# A nanobody against a Mucilaginibacter nucleotidyltransferase domain

The target is a nucleotidyltransferase domain-containing protein from Mucilaginibacter, and the sequence shown may be a single domain of it.

Target: MDAIVADNLEEIKLLMQKHGVVKASLFGSAAKDTMTAESDVDFLVNFDSGLSIAEYGDNYFELIYALENLLQREVEIIAEKTLSNPYLIESINNSKVSLL

Starting nanobody: DVQLVESGGGSVQAGGSLRLSCAASGKYVSKYAMGWFRQAPGKEREGVAAGSRSGRFTYYADSVKGRFTVSLDNAENTVYLQMNSLKPEDTALYYCAAIFSFFGDLSDEDLYVYWGQGTQVTVSS

Here is the predicted structure of the unmutated complex.
Amino acid sequence: MDAIVADNLEEIKLLMQKHGVVKASLFGSAAKDTMTAESDVDFLVNFDSGLSIAEYGDNYFELIYALENLLQREVEIIAEKTLSNPYLIESINNSKVSLL
Amino acid sequence: DVQLVESGGGSVQAGGSLRLSCAASGKYVSKYAMGWFRQAPGKEREGVAAGSRSGRFTYYADSVKGRFTVSLDNAENTVYLQMNSLKPEDTALYYCAAIFSFFGDLSDEDLYVYWGQGTQVTVSS
Repeated sequence: MDAIVADNLEEIKLLMQKHGVVKASLFGSAAKDTMTAESDVDFLVNFDSGLSIAEYGDNYFELIYALENLLQREVEIIAEKTLSNPYLIESINNSKVSLL
Repeated sequence: DVQLVESGGGSVQAGGSLRLSCAASGKYVSKYAMGWFRQAPGKEREGVAAGSRSGRFTYYADSVKGRFTVSLDNAENTVYLQMNSLKPEDTALYYCAAIFSFFGDLSDEDLYVYWGQGTQVTVSS
């Protein structure tokens, strides 16, 4: 886990929970300790199951901008339930680090 | 509201290349992924290619794999479709469309929320 996430872990968890995230994992270069200066921070999340797509959009925008302000870099958030590519799912599962 | 404006369409001989562009503007535009769809006369609209802003999540129709490349310029909020080795079967009206970036599957047309007006591509034999 890259230090940018580790050093901010408690605030990341609070922001996630505030915006309806019930499960979160880190994946990609930040999870593999392979980040560059241009790397995004990648999160795989599950939102509260009662939210509509419109409600996901509002929570998504608020959460991603809060995380980008905290981490001072681009953040990508992927809803786990929207994944269907088995090769991508396997790749993420092999490297992900649970946060919440 | 997001607005999408396609450009770069035209006529080309088979085997040729074209590059389509789609400029996005509006609220939260930087947090959408974008994709390309096409509709040939008498056919249903079909997905062609889509890409996330990171490039990590991509989709290509089997008929275009190896010939077409989707890419994003995040600073300009512009998606491109590089079309190489064009065939007469690629003749269609090409649409740009936007989807919330948190969807990990970019192939589902029904999840795309904003659409451009389309740009015509014509490939002659």

The site spans the target's strand from Glu76 to Ala79, a helical face bearing Tyr60 and Phe61, and nearby residues including Asp42, Thr82 and Leu88. The nanobody meets it with all three CDR loops. Numbering is sequential along each chain and follows no antibody scheme.

All structures and binding outcomes here are computer predictions, not measurements. Each candidate makes one change to the template, the best design so far.

## CDR2 at Glu76 and Asp42

The first candidate changes serine 54 to aspartate, and we would expect binding to be much weaker than the template's. The binder's Ser54 hydrogen-bonds to the target's Glu76, whereas the variant cannot be placed reliably. A carboxylate beside this glutamate probably replaces a hydrogen bond with repulsion.

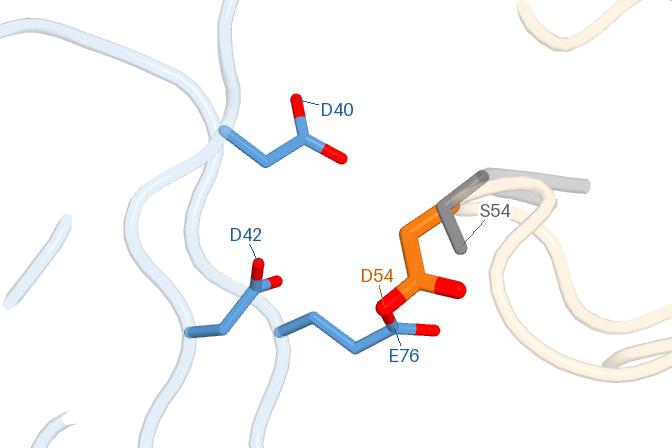
Serine 54 to aspartate, overlaid on the template's pose, with the old side chain gray, the new one orange and the target's Asp40, Asp42 and Glu76 blue. Each close-up shows one of several predicted models, with close polar atoms joined by dashes; only those that persist from model to model count as bonds in the text.

With serine 54 to proline, predicted affinity is compromised, and the binding position is again uncertain. Proline brings no charge, but it cannot donate a hydrogen bond and it constrains the backbone. Both changes at this position suggest that the serine's bond to the target's Glu76 is worth keeping.

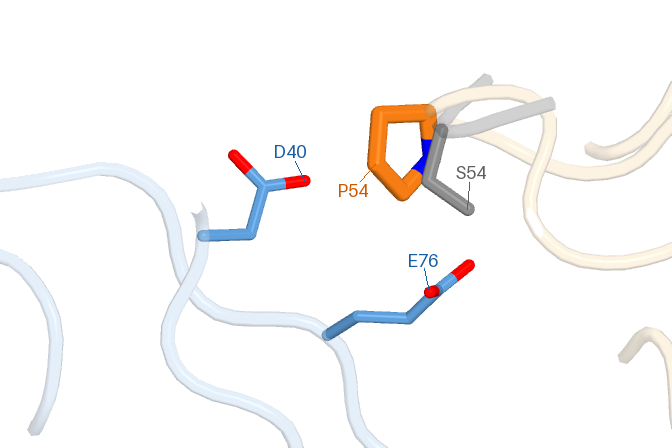
Serine 54 to proline, overlaid on the template's pose near the target's Asp40 and Glu76.

The arginine 56 to asparagine candidate should, by prediction, bind less avidly than the template. The binder's Arg56 forms a salt bridge with the target's Asp42. Asparagine is shorter and neutral, so it presumably cannot take over that role, though the variant's placement is too uncertain to show this.

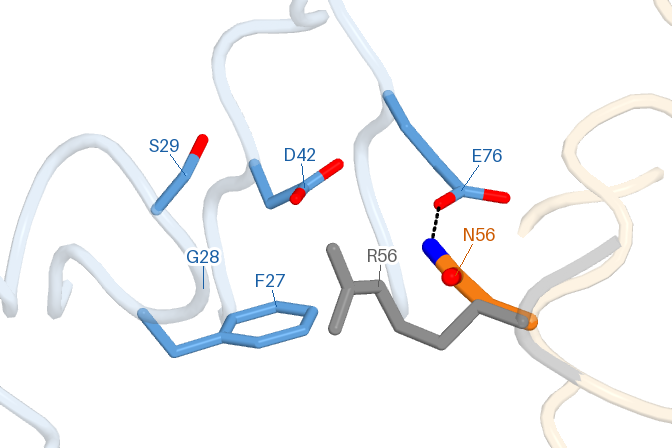
Arginine 56 to asparagine, with the target's Phe27, Asp42 and Glu76.

## CDR3 between the helical face and Thr82

Changing leucine 111 to alanine has a strongly unfavorable predicted effect. The binder's Leu111 has no consistent target contact in this template, and the variant yields no dependable complex, so the contacts do not explain the loss. The leucine may help hold CDR3 in shape.

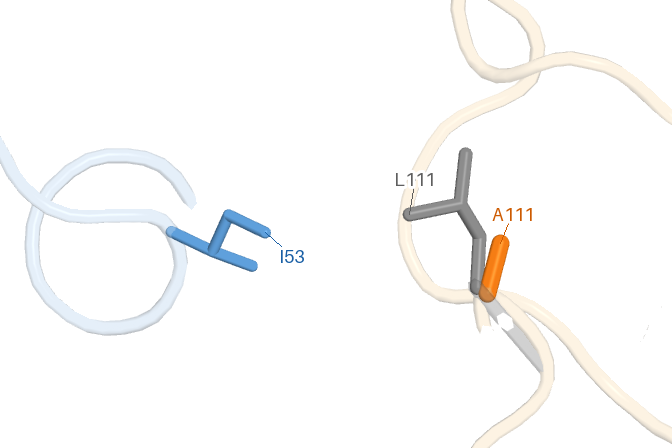
Leucine 111 to alanine, overlaid on the template's pose near the target's Ile53.

With phenylalanine 103 to lysine, the nanobody is predicted to bind far less readily. The binder's Phe103 rests against the target's Thr82, while the lysine variant finds no settled position. A charge may be costly where a neutral side chain lies against the target.

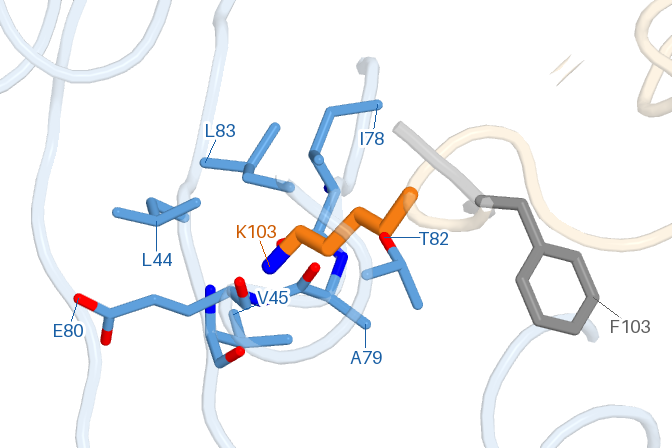
Phenylalanine 103 to lysine, overlaid on the template's pose near the target's Ile78, Ala79, Thr82 and Leu83.

The candidate changing phenylalanine 100 to tyrosine is predicted to bind more strongly, and it becomes the template. Both rings lie against the target's Gly57 and Phe61, where glycine's lack of a side chain can leave room for a flat group. Elsewhere, the binder's Asp105 gains close contact with the target's Ser84. The binder's Lys31 loses its backbone hydrogen bond to the target's Tyr60, and its Phe102 loses packing against the target's Ala79. The new hydroxyl has no evident partner, so the contacts leave the gain largely unexplained.

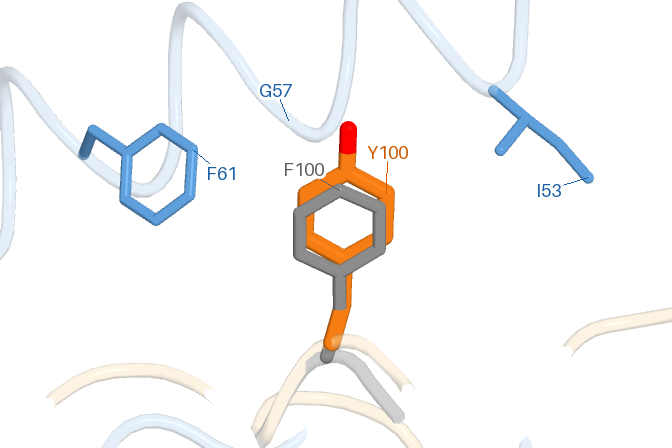
Phenylalanine 100 to tyrosine, with the target's Ile53, Gly57 and Phe61.

For serine 101 to histidine, we would expect much weaker binding. The binder's Ser101 only grazes the target's Tyr60, Ile77 and Ile78, and the histidine variant has no credible placement. Such light contact need not mean free space, and the ring may not fit.

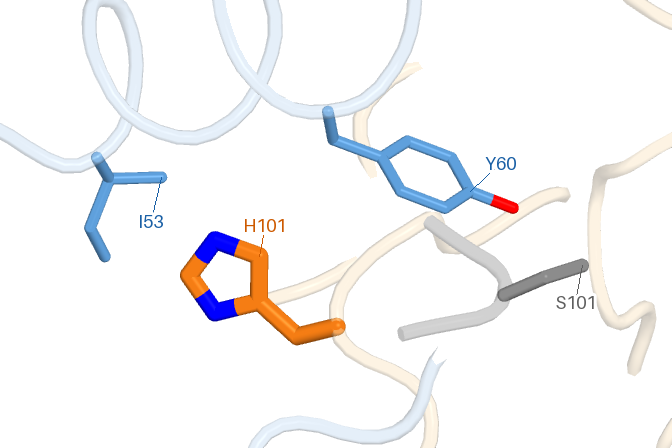
Serine 101 to histidine, overlaid on the template's pose near the target's Ile53 and Tyr60.

Phenylalanine 103 to tyrosine leaves predicted affinity essentially unaltered, and the template keeps its phenylalanine. Either ring contacts the target's Thr82. Unlike lysine, tyrosine keeps the position neutral, and its hydroxyl appears to add little.

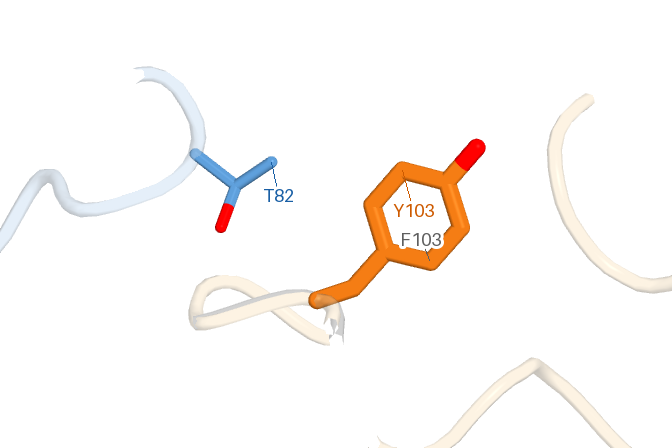
Phenylalanine 103 to tyrosine, beside the target's Thr82.

The serine 101 to arginine candidate is expected to bind far less avidly than the template. The serine's glancing contacts give way to a complex that cannot be modelled with confidence. Although the target has acidic residues in this region, a long cationic side chain seems no easier to accommodate here than histidine.

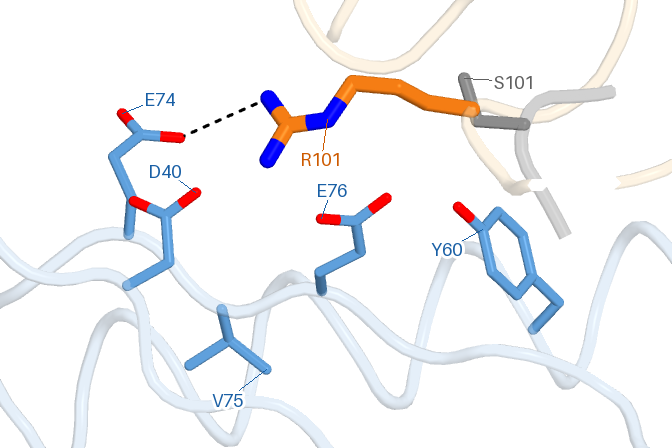
Serine 101 to arginine, with the target's Asp40, Tyr60, Glu74 and Glu76.

The predicted effect of phenylalanine 102 to isoleucine is unfavorable. The binder's Phe102 nestles against the target's Tyr56 and Tyr60, while its backbone hydrogen-bonds to the target's Ala79 and Thr82. Isoleucine keeps Tyr60 and the Ala79 bond and adds the target's Phe47, Ile77 and Ile78, but loses Tyr56 and the Thr82 bond. The new aliphatic contacts apparently do not make up for the ring and the backbone bond.

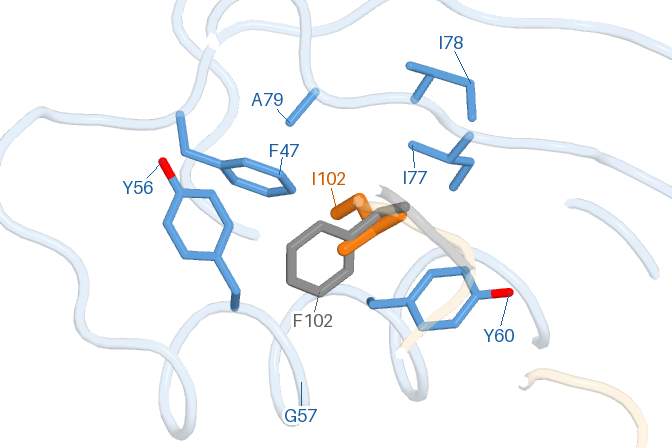
Phenylalanine 102 to isoleucine, among the target's Phe47, Tyr56, Tyr60, Ile77, Ile78 and Ala79.

With serine 101 to leucine, the nanobody is computed to bind far less readily, again without a trustworthy placement. A hydrophobic side chain might seem suited to the target's Tyr60, Ile77 and Ile78, which the serine brushes. Yet histidine, arginine and leucine differ in chemistry and are all larger than serine, which points to size as the likely limit.

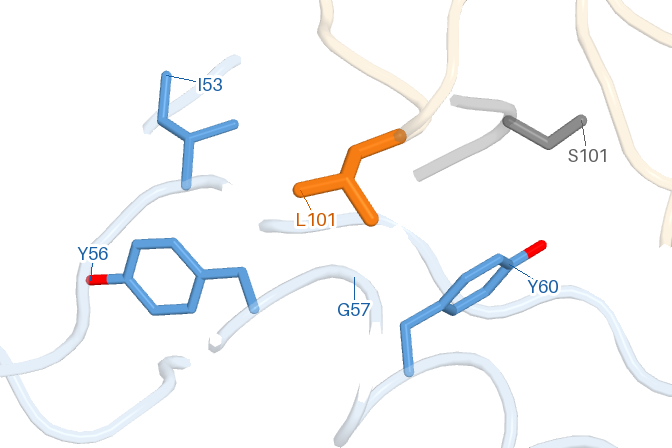
Serine 101 to leucine, overlaid on the template's pose near the target's Ile53, Tyr56, Gly57 and Tyr60.

## The Glu76 to Ala79 strand and its flanks

The candidate changing arginine 56 to proline is predicted to bind much more weakly. In this template, the binder's Arg56 forms salt bridges with the target's Asp42 and Glu76 and leans against its Phe27 and Leu88. The variant's position is unresolved. Like asparagine, proline lacks both reach and charge, and it may also distort CDR2.

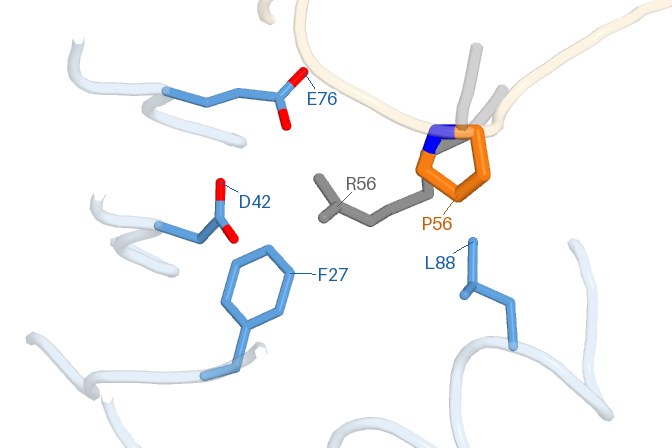
Arginine 56 to proline, overlaid on the template's pose near the target's Phe27, Asp42, Glu76 and Leu88.

For phenylalanine 102 to valine, we would expect binding to be far weaker than the template's. Valine touches the target's Tyr60, Ile77, Ile78 and Ala79 and keeps the backbone pairing with Ala79. As with isoleucine, contact with the target's Tyr56 and the bond to its Thr82 disappear, and here the binder's Asp105 also loses its hydrogen bond to the target's Ser84. A smaller branched side chain probably fills the space poorly and unsettles the loop.

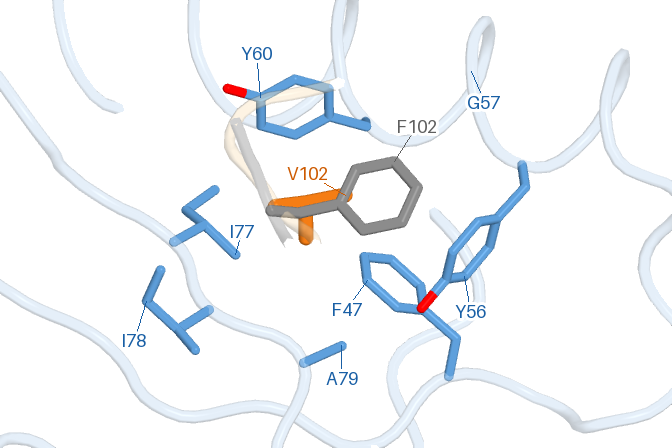
Phenylalanine 102 to valine, among the target's Phe47, Tyr56, Tyr60, Ile77, Ile78 and Ala79.

With phenylalanine 57 to tryptophan, predicted affinity is severely compromised. The binder's Phe57 sits against the target's Ile78, Leu83 and Leu88. Tryptophan trades Leu83 for the target's Phe27 and Ile92 and hydrogen-bonds to its Glu76. However, the binder's Arg56 loses the target's Phe27, and its Asp105 loses both packing and hydrogen bonding with the target's Ser84. The larger ring seems to gain its contacts at the expense of the surrounding fit.

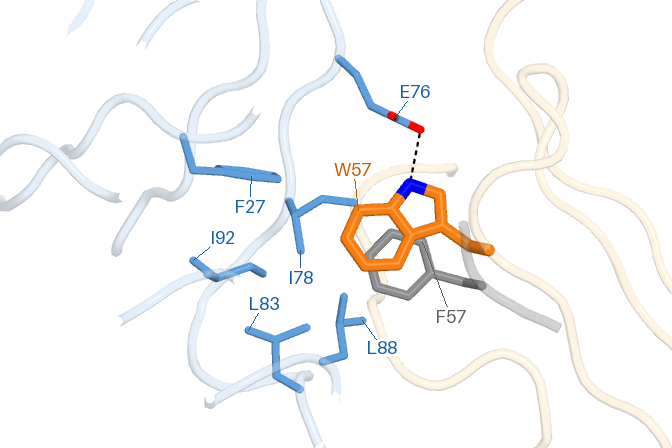
Phenylalanine 57 to tryptophan, with the target's Phe27, Glu76, Ile78, Leu83, Leu88 and Ile92.

The serine 52 to arginine candidate should, by prediction, bind more avidly, and it becomes the template. The binder's Ser52 makes no lasting target contact, whereas arginine reaches the target's Glu76 to form a salt bridge. The binder's Arg53 also gains a salt bridge with the target's Glu74, and its Lys31 recovers the backbone bond to the target's Tyr60. The added charge plausibly complements this acidic patch without displacing an existing contact.

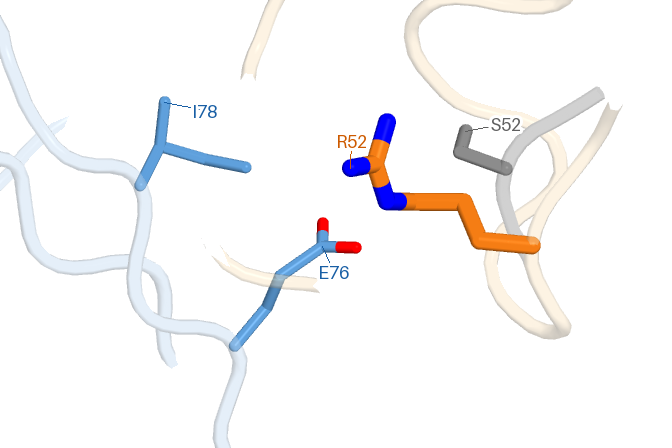
Serine 52 to arginine, with the target's Glu76 and Ile78.

## CDR3 at Thr82, Tyr60 and Phe61

Phenylalanine 103 to valine has a favorable predicted effect and is carried into the template. Valine keeps the contact with the target's Thr82, and the binder's neighboring Phe102 gains contact with the target's Ile77. Taken with lysine and tyrosine, this suggests that position 103 needs a neutral side chain but no ring. A compact one may let Phe102 settle more closely.

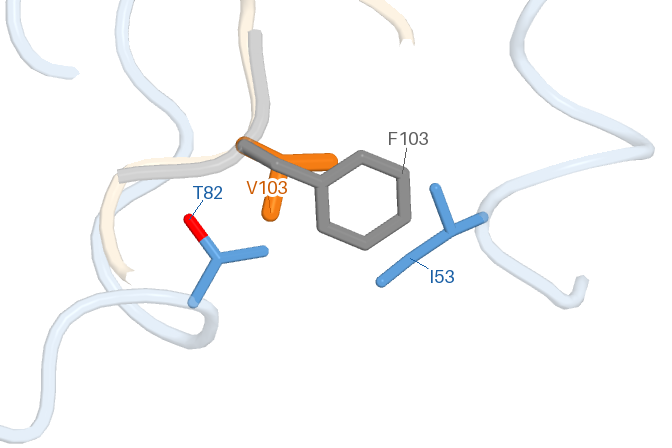
Phenylalanine 103 to valine, with the target's Ile53 and Thr82.

When phenylalanine 102 to isoleucine is made in this template, the nanobody is predicted to bind far less readily. The binder's Phe102 now contacts the target's Ile53, Tyr60, Ile77 and Ala79. Isoleucine exchanges Ile53 for the target's Phe47 and Ile78, keeps the Ala79 backbone pairing and again loses the bond to the target's Thr82.

Elsewhere, the binder's Tyr100 gains contact with the target's Tyr60 as its Lys31 stops packing there. The binder's Arg53 loses the target's Glu74, and its Phe57 loses the target's Leu83. The Thr82 bond disappears in every replacement at position 102, suggesting that the ring helps position the backbone.

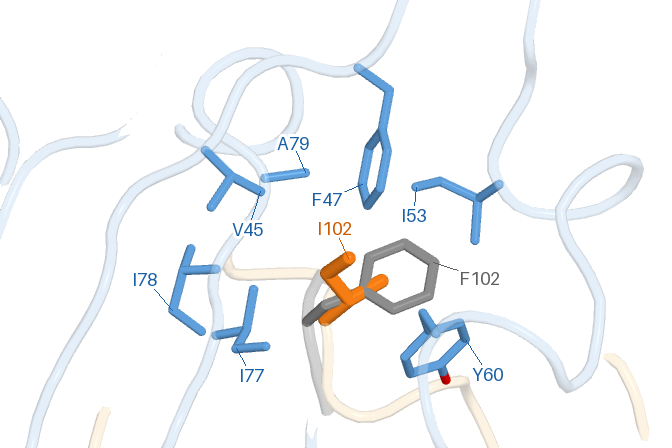
Phenylalanine 102 to isoleucine, among the target's Phe47, Ile53, Tyr60, Ile77, Ile78 and Ala79.

The candidate changing tyrosine 100 to arginine is predicted to bind much more weakly. The binder's Tyr100 covers the target's Gly57 and Phe61, while the arginine variant has no reliable placement. Phenylalanine and tyrosine both fit here, so this nonpolar patch probably prefers a ring to a flexible, charged chain.

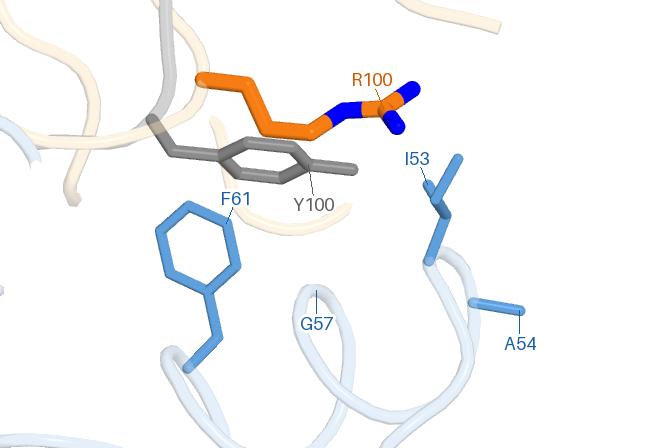
Tyrosine 100 to arginine, with the target's Ile53, Ala54, Gly57 and Phe61.

## The whole interface

The best design combines serine 52 to arginine, phenylalanine 100 to tyrosine and phenylalanine 103 to valine. It is predicted to bind far more strongly than the starting nanobody, with a confidently modelled interface.

Final nanobody: DVQLVESGGGSVQAGGSLRLSCAASGKYVSKYAMGWFRQAPGKEREGVAAGRRSGRFTYYADSVKGRFTVSLDNAENTVYLQMNSLKPEDTALYYCAAIYSFVGDLSDEDLYVYWGQGTQVTVSS

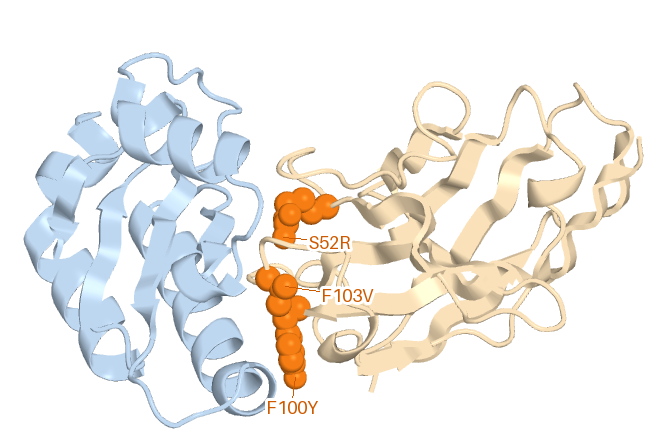
The final complex, with the target pale blue, the binder pale orange and the side chains that differ from the start as orange spheres.

The predictions favor a basic CDR2 against the target's Asp42, Glu74 and Glu76, with the binder's Arg52, Arg53 and Arg56 forming salt bridges and its Ser54 donating a hydrogen bond. Beside them, phenylalanine at binder position 57 suits the target's Ile78, Leu83, Leu88 and Ile92.

In CDR3, they favor tyrosine at 100, a small serine at 101, phenylalanine at 102 and a compact, neutral valine at 103. The backbone of the binder's Phe102, Gly104 and Asp105 bonds to the target's Ala79 and Thr82. The binder's Leu111, which meets the target's Ile53 in the final complex, is best retained. In CDR1, Tyr28, Lys31 and Tyr32 cover the target's helical face, though no candidate tests them.

The predictions disfavor aspartate or proline at binder position 54, losing the arginine at 56, tryptophan at 57, positive charge at 100 or 103, bulk at 101 and branched aliphatic side chains at 102. New contacts appear to help only when the surrounding fit is preserved.